Side-chain choices in a minibinder against Prevent-host-death protein

The target is the bacterial Prevent-host-death protein: MTHLPANELKTKGIAAIEAALEHSPEAIVTVRGKDRFVVMEIEHYHYLRECELEAALSETEADLANGRVSRDSPEEHMKRIKARI

The starting minibinder, our first baseline, is: SQYAISERVYVFLALILELAKSGDYKRAKEYFKEAAYRLSSKPDELIKKFEKALKEKSIEDVENTLIEFFKSIPYNQ

Backbone model:
């Protein structure tokens, strides 16, 4: 995992991100030696979101096939969705 | 009146809602269409409502369409 100190970002700007990503799809931005942020190209981010979509759909299909269902109201479902934002 | 309870579905629908709120309508629509075609008993109807809600920039209508999506998932696939 490539680490990118925040001071290097301050001094080199976007070039520091580009260099960090040449050898890794993700880089960790560190602040005072602590991991604080991750950076990646936007296309890598979209790929991860598509993977998350597939997992969510597959898991739901498995729940339905195994009878794992809820009797919550539609309003409670929306409340649970909003709790994730 | 039973609904899917997958934790990941709530996380993913939250992502769709966030995309709609931030104005990334293309990805919000693409992700919703895939979910609707895979899980809903009436995907074309819901996709049309979702697209209309985005065109009108109505987050309330997006939320209502997500509720209808949940209600449209059949129990015995």

All structures and binding changes here are computed predictions, not measurements.

Problem: Binder loop residue Gln2 rests against target Arg71. How does predicted affinity change with p.Gln2Asn?

Solution: It holds about steady, so the baseline stays. The shorter amide hydrogen-bonds to target Arg71, apparently an even trade.

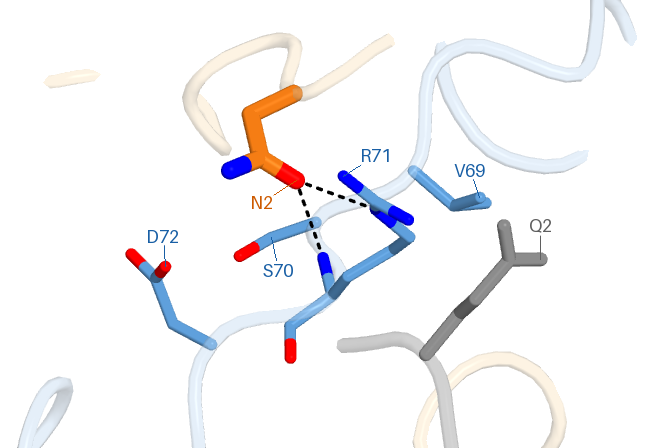
The p.Gln2Asn site, old binder overlaid on the new pose, with the old side chain gray, the new orange, and target Val69, Ser70, Arg71 and Asp72 blue. Throughout, dashed lines are the polar contacts of just the one model drawn; the description keeps to bonds found in a majority of the models.

Problem: Arg8, in the binder's first helix, touches target Ala56 and forms a salt bridge with target Glu59. Does p.Arg8Lys weaken binding?

Solution: No, predicted binding looks unaffected, and the baseline stands. Lysine preserves the charge and both contacts, which probably explains the tie.

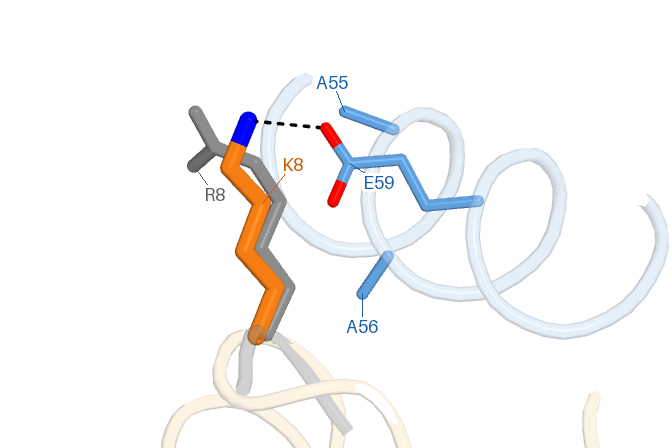
The p.Arg8Lys site with target Ala55, Ala56 and Glu59.

Problem: Leu39, in the binder's second helix, meets target Thr60, while its loop residue Tyr75 grazes target Val69. Does p.Leu39Ala/p.Tyr75Arg tighten or loosen the modelled complex?

Solution: It loosens it greatly, and no reliable binding arrangement emerges. Lost leucine packing or the added charge could be responsible; this trial cannot separate them.

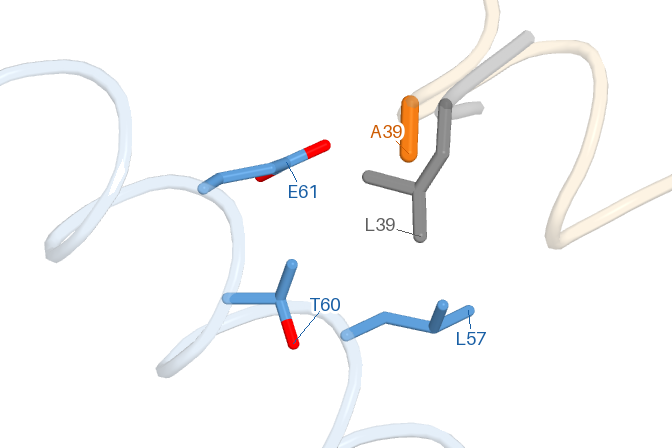
The p.Leu39Ala site with target Leu57, Thr60 and Glu61.

Problem: Return to binder Arg8, beside target Ala56 and paired with Glu59. What does p.Arg8Ala do to predicted affinity?

Solution: It raises it, and this becomes the baseline. Alanine touches both residues without the salt bridge, although binder Tyr10 loses a hydrogen bond to target His77. Since lysine gains nothing, a small, helix-favoring residue may fit better than a long cation.

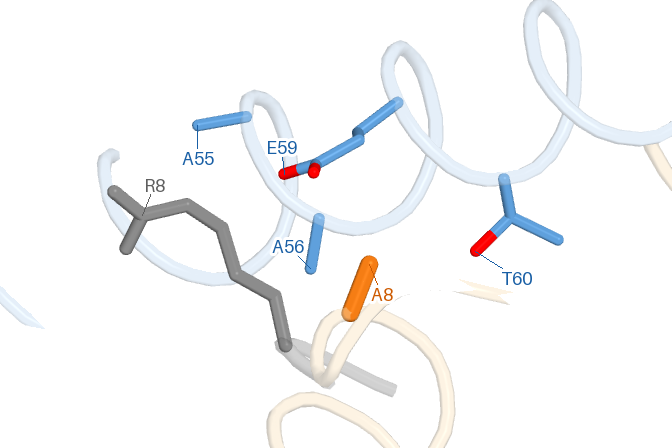
The p.Arg8Ala site with target Ala55, Ala56, Glu59 and Thr60.

Problem: Glu7, in the binder's first helix, forms a salt bridge with target Arg80. How would p.Glu7Asp fare?

Solution: Likely on par with the baseline, which stays. The shorter aspartate makes no consistent target contact, suggesting that this bridge contributes little.

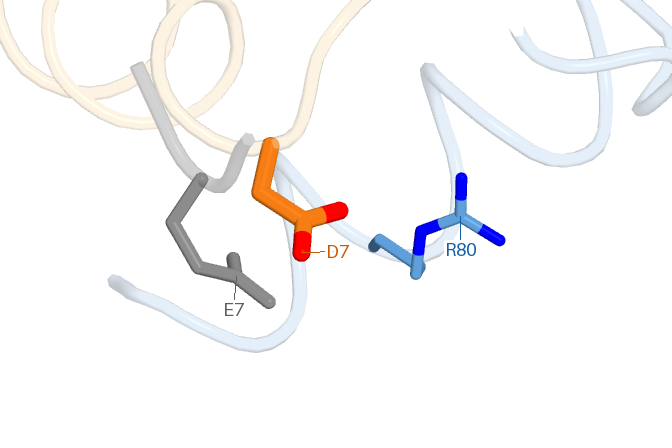
The p.Glu7Asp site with target Arg80.

Problem: Binder loop residue Ala4 just brushes target Val69 and Ser70. Judge p.Ala4Val: does predicted binding drop?

Solution: No, it holds steady, and we keep alanine. Valine settles against target Val69, but the added nonpolar contact seems to matter little.

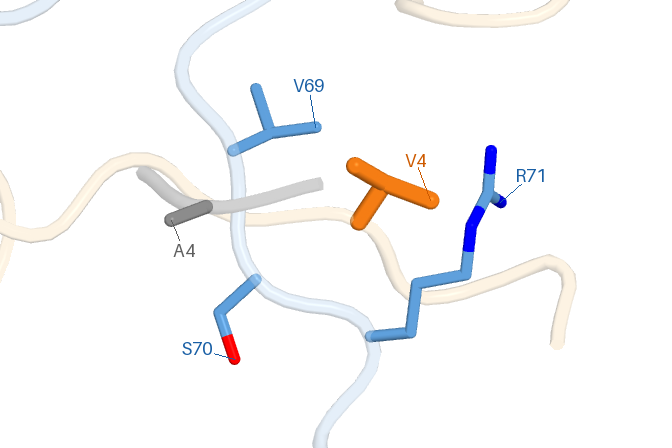
The p.Ala4Val site, old binder overlaid on the new pose, with target Val69, Ser70 and Arg71.

Problem: Phe70, in the binder's fourth helix, lies against target Pro74 and His77. How does predicted affinity change with p.Phe70Met?

Solution: It rises sharply, and Met70 joins Ala8 in the baseline. Methionine contacts target His77 and Ile81. Elsewhere, binder Tyr3 gains backbone hydrogen bonds with target Asp72 and His77, while salt bridges to target Glu75 and Arg80 disappear. A flexible hydrophobic chain may follow this helical surface better than a rigid ring.

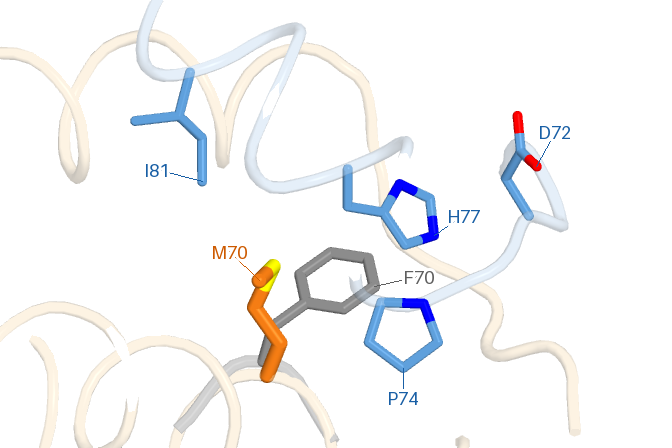
The p.Phe70Met site with target Asp72, Pro74, His77 and Ile81.

Problem: Leu13, in the binder's first helix, contacts target Ile81. Does p.Leu13Trp weaken predicted binding?

Solution: Yes, severely. Tryptophan reaches target Pro74 and Met78 as well as Ile81, while binder Tyr3 loses its backbone hydrogen bonds. The large ring may force an awkward fit despite touching more of the target.

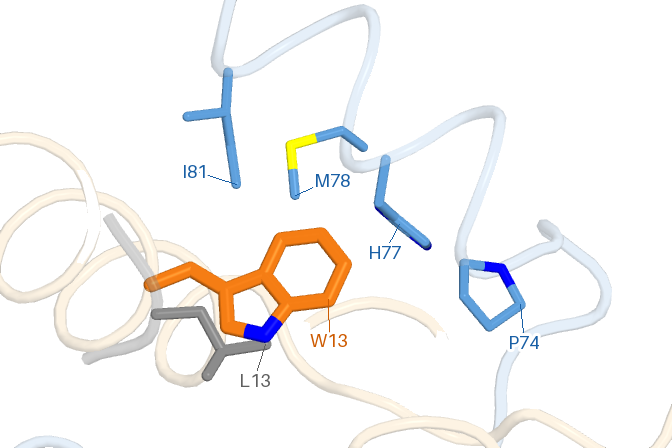
The p.Leu13Trp site with target Pro74, His77, Met78 and Ile81.

Problem: Glu18, in the binder's first helix, leans on target Ile85, and its loop residue Asp24 skims target His46. Does p.Glu18Gln/p.Asp24Ser tighten or loosen the modelled complex?

Solution: It loosens it. The glutamine only grazes target Ile85, and the serine has no lasting contact. Reduced packing or the lost negative charges may matter, but neither mutation is tested alone.

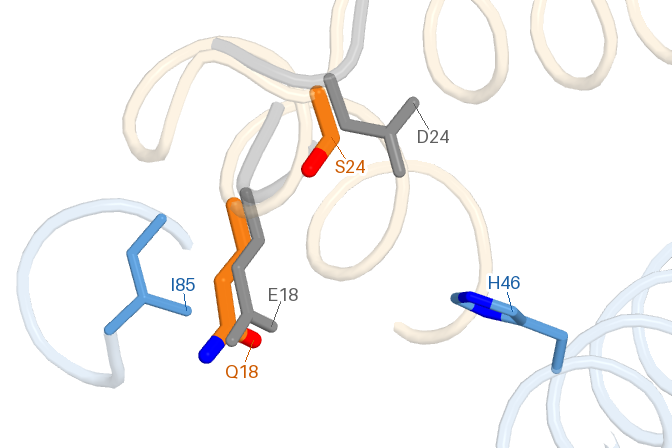
The p.Glu18Gln/p.Asp24Ser sites with target His46 and Ile85.

Problem: Ala14, in the binder's first helix, sits against target Arg84. What does p.Ala14Phe do to predicted affinity?

Solution: It lowers it. Phenylalanine keeps that contact and adds target Ile81 and Ile85. These hydrophobic partners look suitable, so the trouble may be bulk where the helices approach closely.

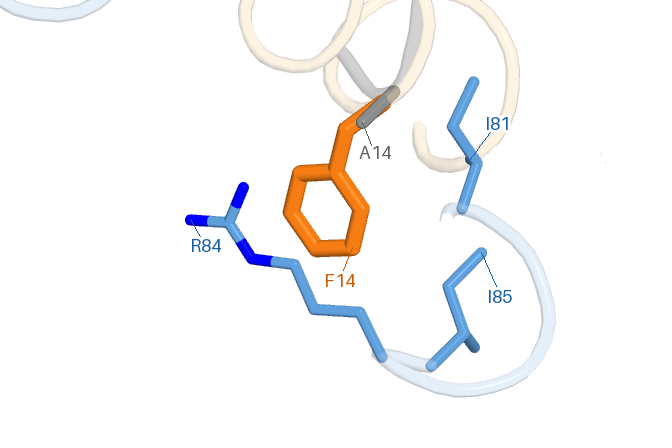
The p.Ala14Phe site with target Ile81, Arg84 and Ile85.

Problem: Arg27, in the binder's second helix, lies along target His46 and hydrogen-bonds to it. How would p.Arg27Met fare?

Solution: Likely worse than the baseline. Methionine retains the packing without the hydrogen bond, and binder Val11 and Leu15 lose contact with target Glu52. Arginine's polar tip probably helps secure this end of the interface.

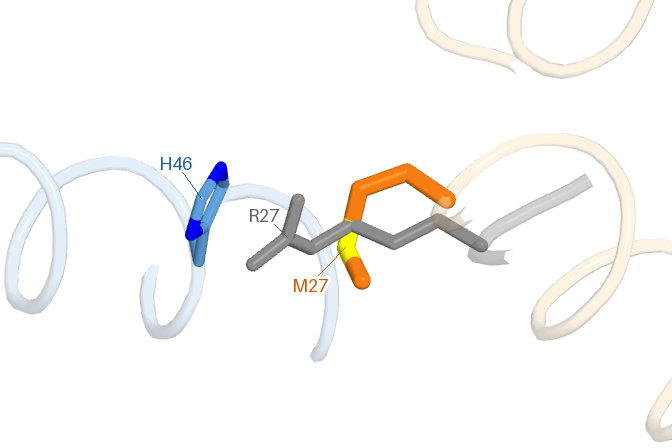
The p.Arg27Met site with target His46.

Problem: Ala35, in the binder's second helix, makes faint contact with target Leu57. Judge p.Ala35Glu: does predicted binding drop?

Solution: Yes, steeply, and the binder can no longer be placed with confidence. A larger, charged side chain is probably hard to accommodate beside that nonpolar leucine.

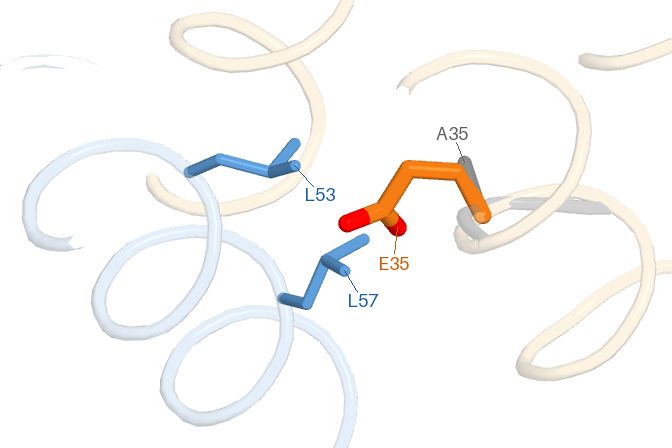
The p.Ala35Glu variant overlaid on the earlier design's pose, with target Leu53 and Leu57.

Problem: Binder Glu7 now only brushes target Asp63. How does predicted affinity change with p.Glu7Ile?

Solution: It holds steady, leaving the baseline in place. Isoleucine lightly touches target Asp63 and Ser70. As with aspartate, the tie suggests that little depends on this side chain.

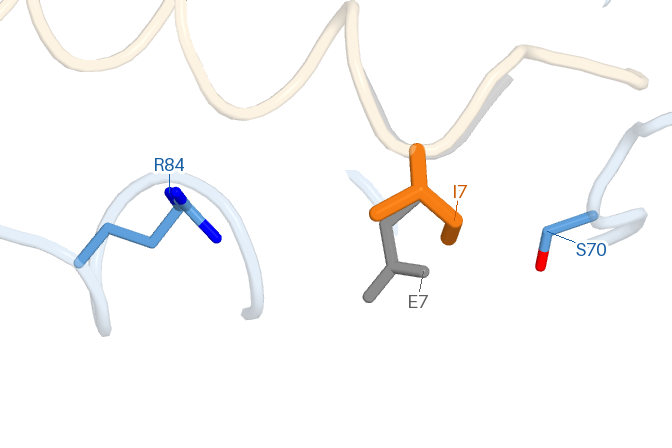
The p.Glu7Ile site with target Ser70 and Arg84.

Problem: Binder Glu18 contacts target Ile85, while Leu66, in the binder's fourth helix, just reaches target Met78. Does p.Glu18Tyr/p.Leu66Lys weaken predicted binding?

Solution: Yes, greatly, and the modelled arrangement is too uncertain to read contacts from. Lysine may bring charge into a hydrophobic region, or tyrosine may fit poorly; either or both could be responsible.

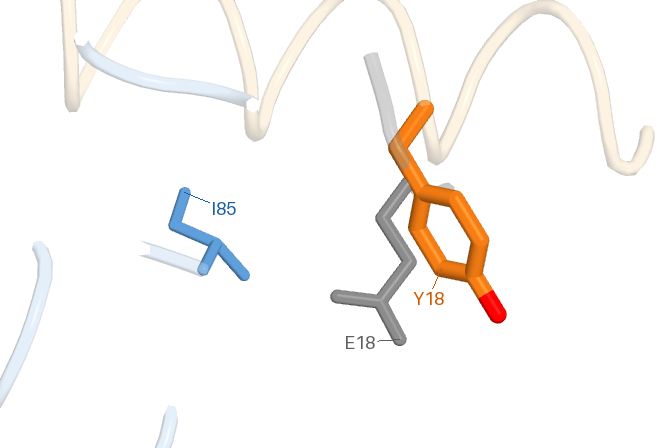
The p.Glu18Tyr site with target Ile85.

Problem: Binder Gln2 now touches target Asp72, and binder Arg27 hydrogen-bonds to target His46. Does p.Gln2Arg/p.Arg27Met tighten or loosen the modelled complex?

Solution: It loosens it greatly. Binder Arg2 finds no stable partner, and Met27 again lacks the hydrogen bond. Because p.Arg27Met alone costs less, Arg2 probably adds to the damage, perhaps by unsettling its loop.

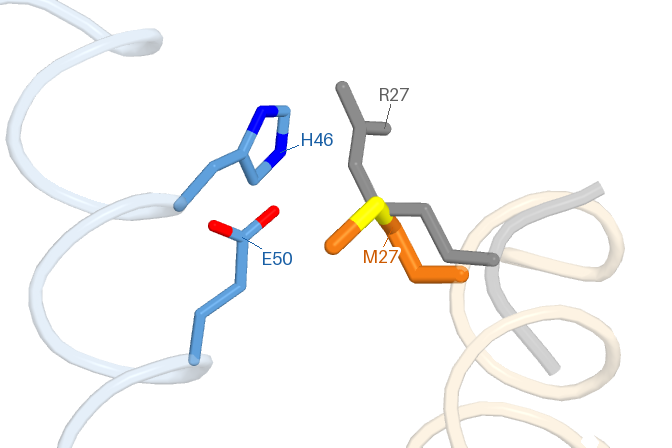
The p.Arg27Met site with target His46 and Glu50.

Problem: Tyr10, in the binder's first helix, hydrogen-bonds to target His77 and Arg80 and touches Ile81 and Arg84; binder Ala14 also meets Arg84. What does p.Tyr10Trp/p.Ala14Leu do to predicted affinity?

Solution: It lowers it. Tryptophan retains target Ile81 and Arg84 but neither hydrogen bond, while leucine meets target Ile81 and Ile85. Lost polar contacts could be the cause, as could bulk at position 14, echoing phenylalanine there.

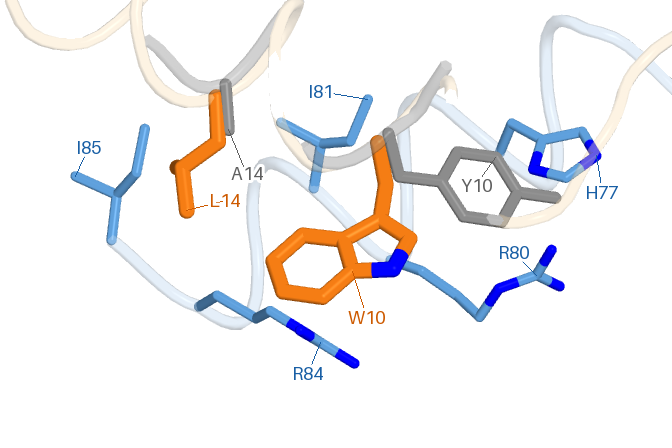
The p.Tyr10Trp/p.Ala14Leu sites with target His77, Arg80, Ile81, Arg84 and Ile85.

Problem: Phe12, in the binder's first helix, covers target Leu53, Ala56 and Leu57. How would p.Phe12Ala fare?

Solution: Likely on par with the baseline, which stays. Alanine only skims those residues, but binder Val9 and Tyr31 gain hydrogen bonds with target Thr60 and Glu50, respectively, and binder Ala35 meets target Leu57. These gains may offset the missing ring.

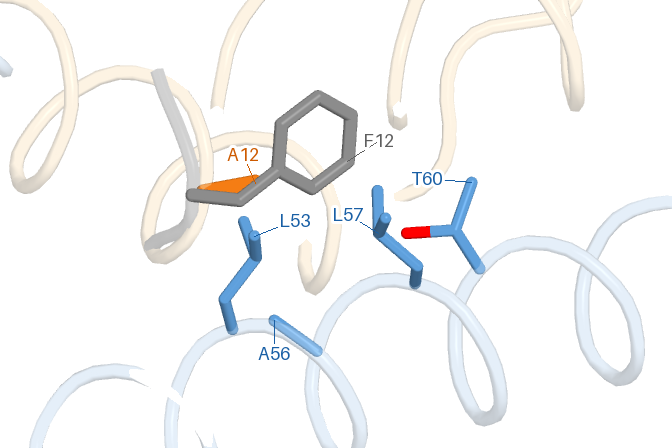
The p.Phe12Ala site with target Leu53, Ala56, Leu57 and Thr60.

Problem: Binder Tyr10 still hydrogen-bonds to target His77 and Arg80, and binder Phe12 still covers target Leu53, Ala56 and Leu57. Judge p.Tyr10Glu/p.Phe12Ala: does predicted binding drop?

Solution: No, it climbs, and both mutations enter the baseline. Glutamate hydrogen-bonds to target His77, touches Ile81 and forms a salt bridge with Arg80, while alanine contacts target Leu57. Since p.Phe12Ala alone is neutral, glutamate's complementary charge probably supplies the gain, though it may need the alanine alongside. Binder Tyr3 loses its backbone hydrogen bonds here too, so they appear dispensable.

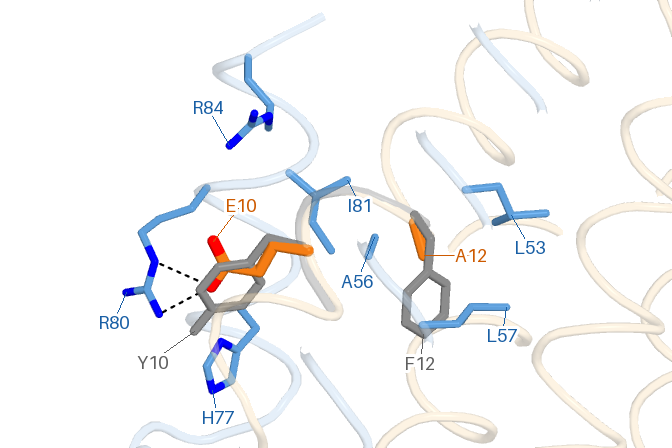
The p.Tyr10Glu/p.Phe12Ala sites with target Leu53, Ala56, Leu57, His77, Arg80, Ile81 and Arg84.

The best design overall carries p.Arg8Ala/p.Tyr10Glu/p.Phe12Ala/p.Phe70Met. It is predicted to bind far better than the start, with a confidently modelled interface. Its sequence is: SQYAISEAVEVALALILELAKSGDYKRAKEYFKEAAYRLSSKPDELIKKFEKALKEKSIEDVENTLIEFMKSIPYNQ

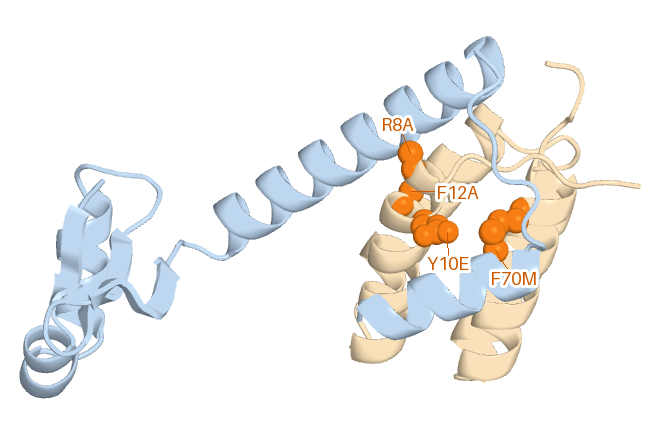
The whole final complex, with the target pale blue, the binder pale orange and side chains that differ from the start as orange spheres.

What, then, does this target want? Along its helical surface from Pro74 to Arg84, the predictions favor moderately sized hydrophobic residues, binder Met70 and Leu13, beside a small Ala14. They also favor an acidic Glu10 facing target His77 and Arg80, at least when paired with Ala12.

Along the target's helix from His46 to Leu64, they favor small binder residues at 8 and 35 and a hydrogen-bonding Arg27. Binder Tyr31, Arg38 and Leu39 also line this surface, though no trial isolates their contributions. Position 7 tolerates varied chemistry, and position 4 accepts valine.

The predictions argue against bulky rings at binder positions 13 and 14, glutamate at 35, methionine at 27 and probably arginine at 2. Paired mutations also counsel caution in replacing Glu18, Asp24, Leu39, Leu66 or Tyr75. Overall, the modelled complex rewards suitable size and well-placed polar groups more than sheer extent of contact.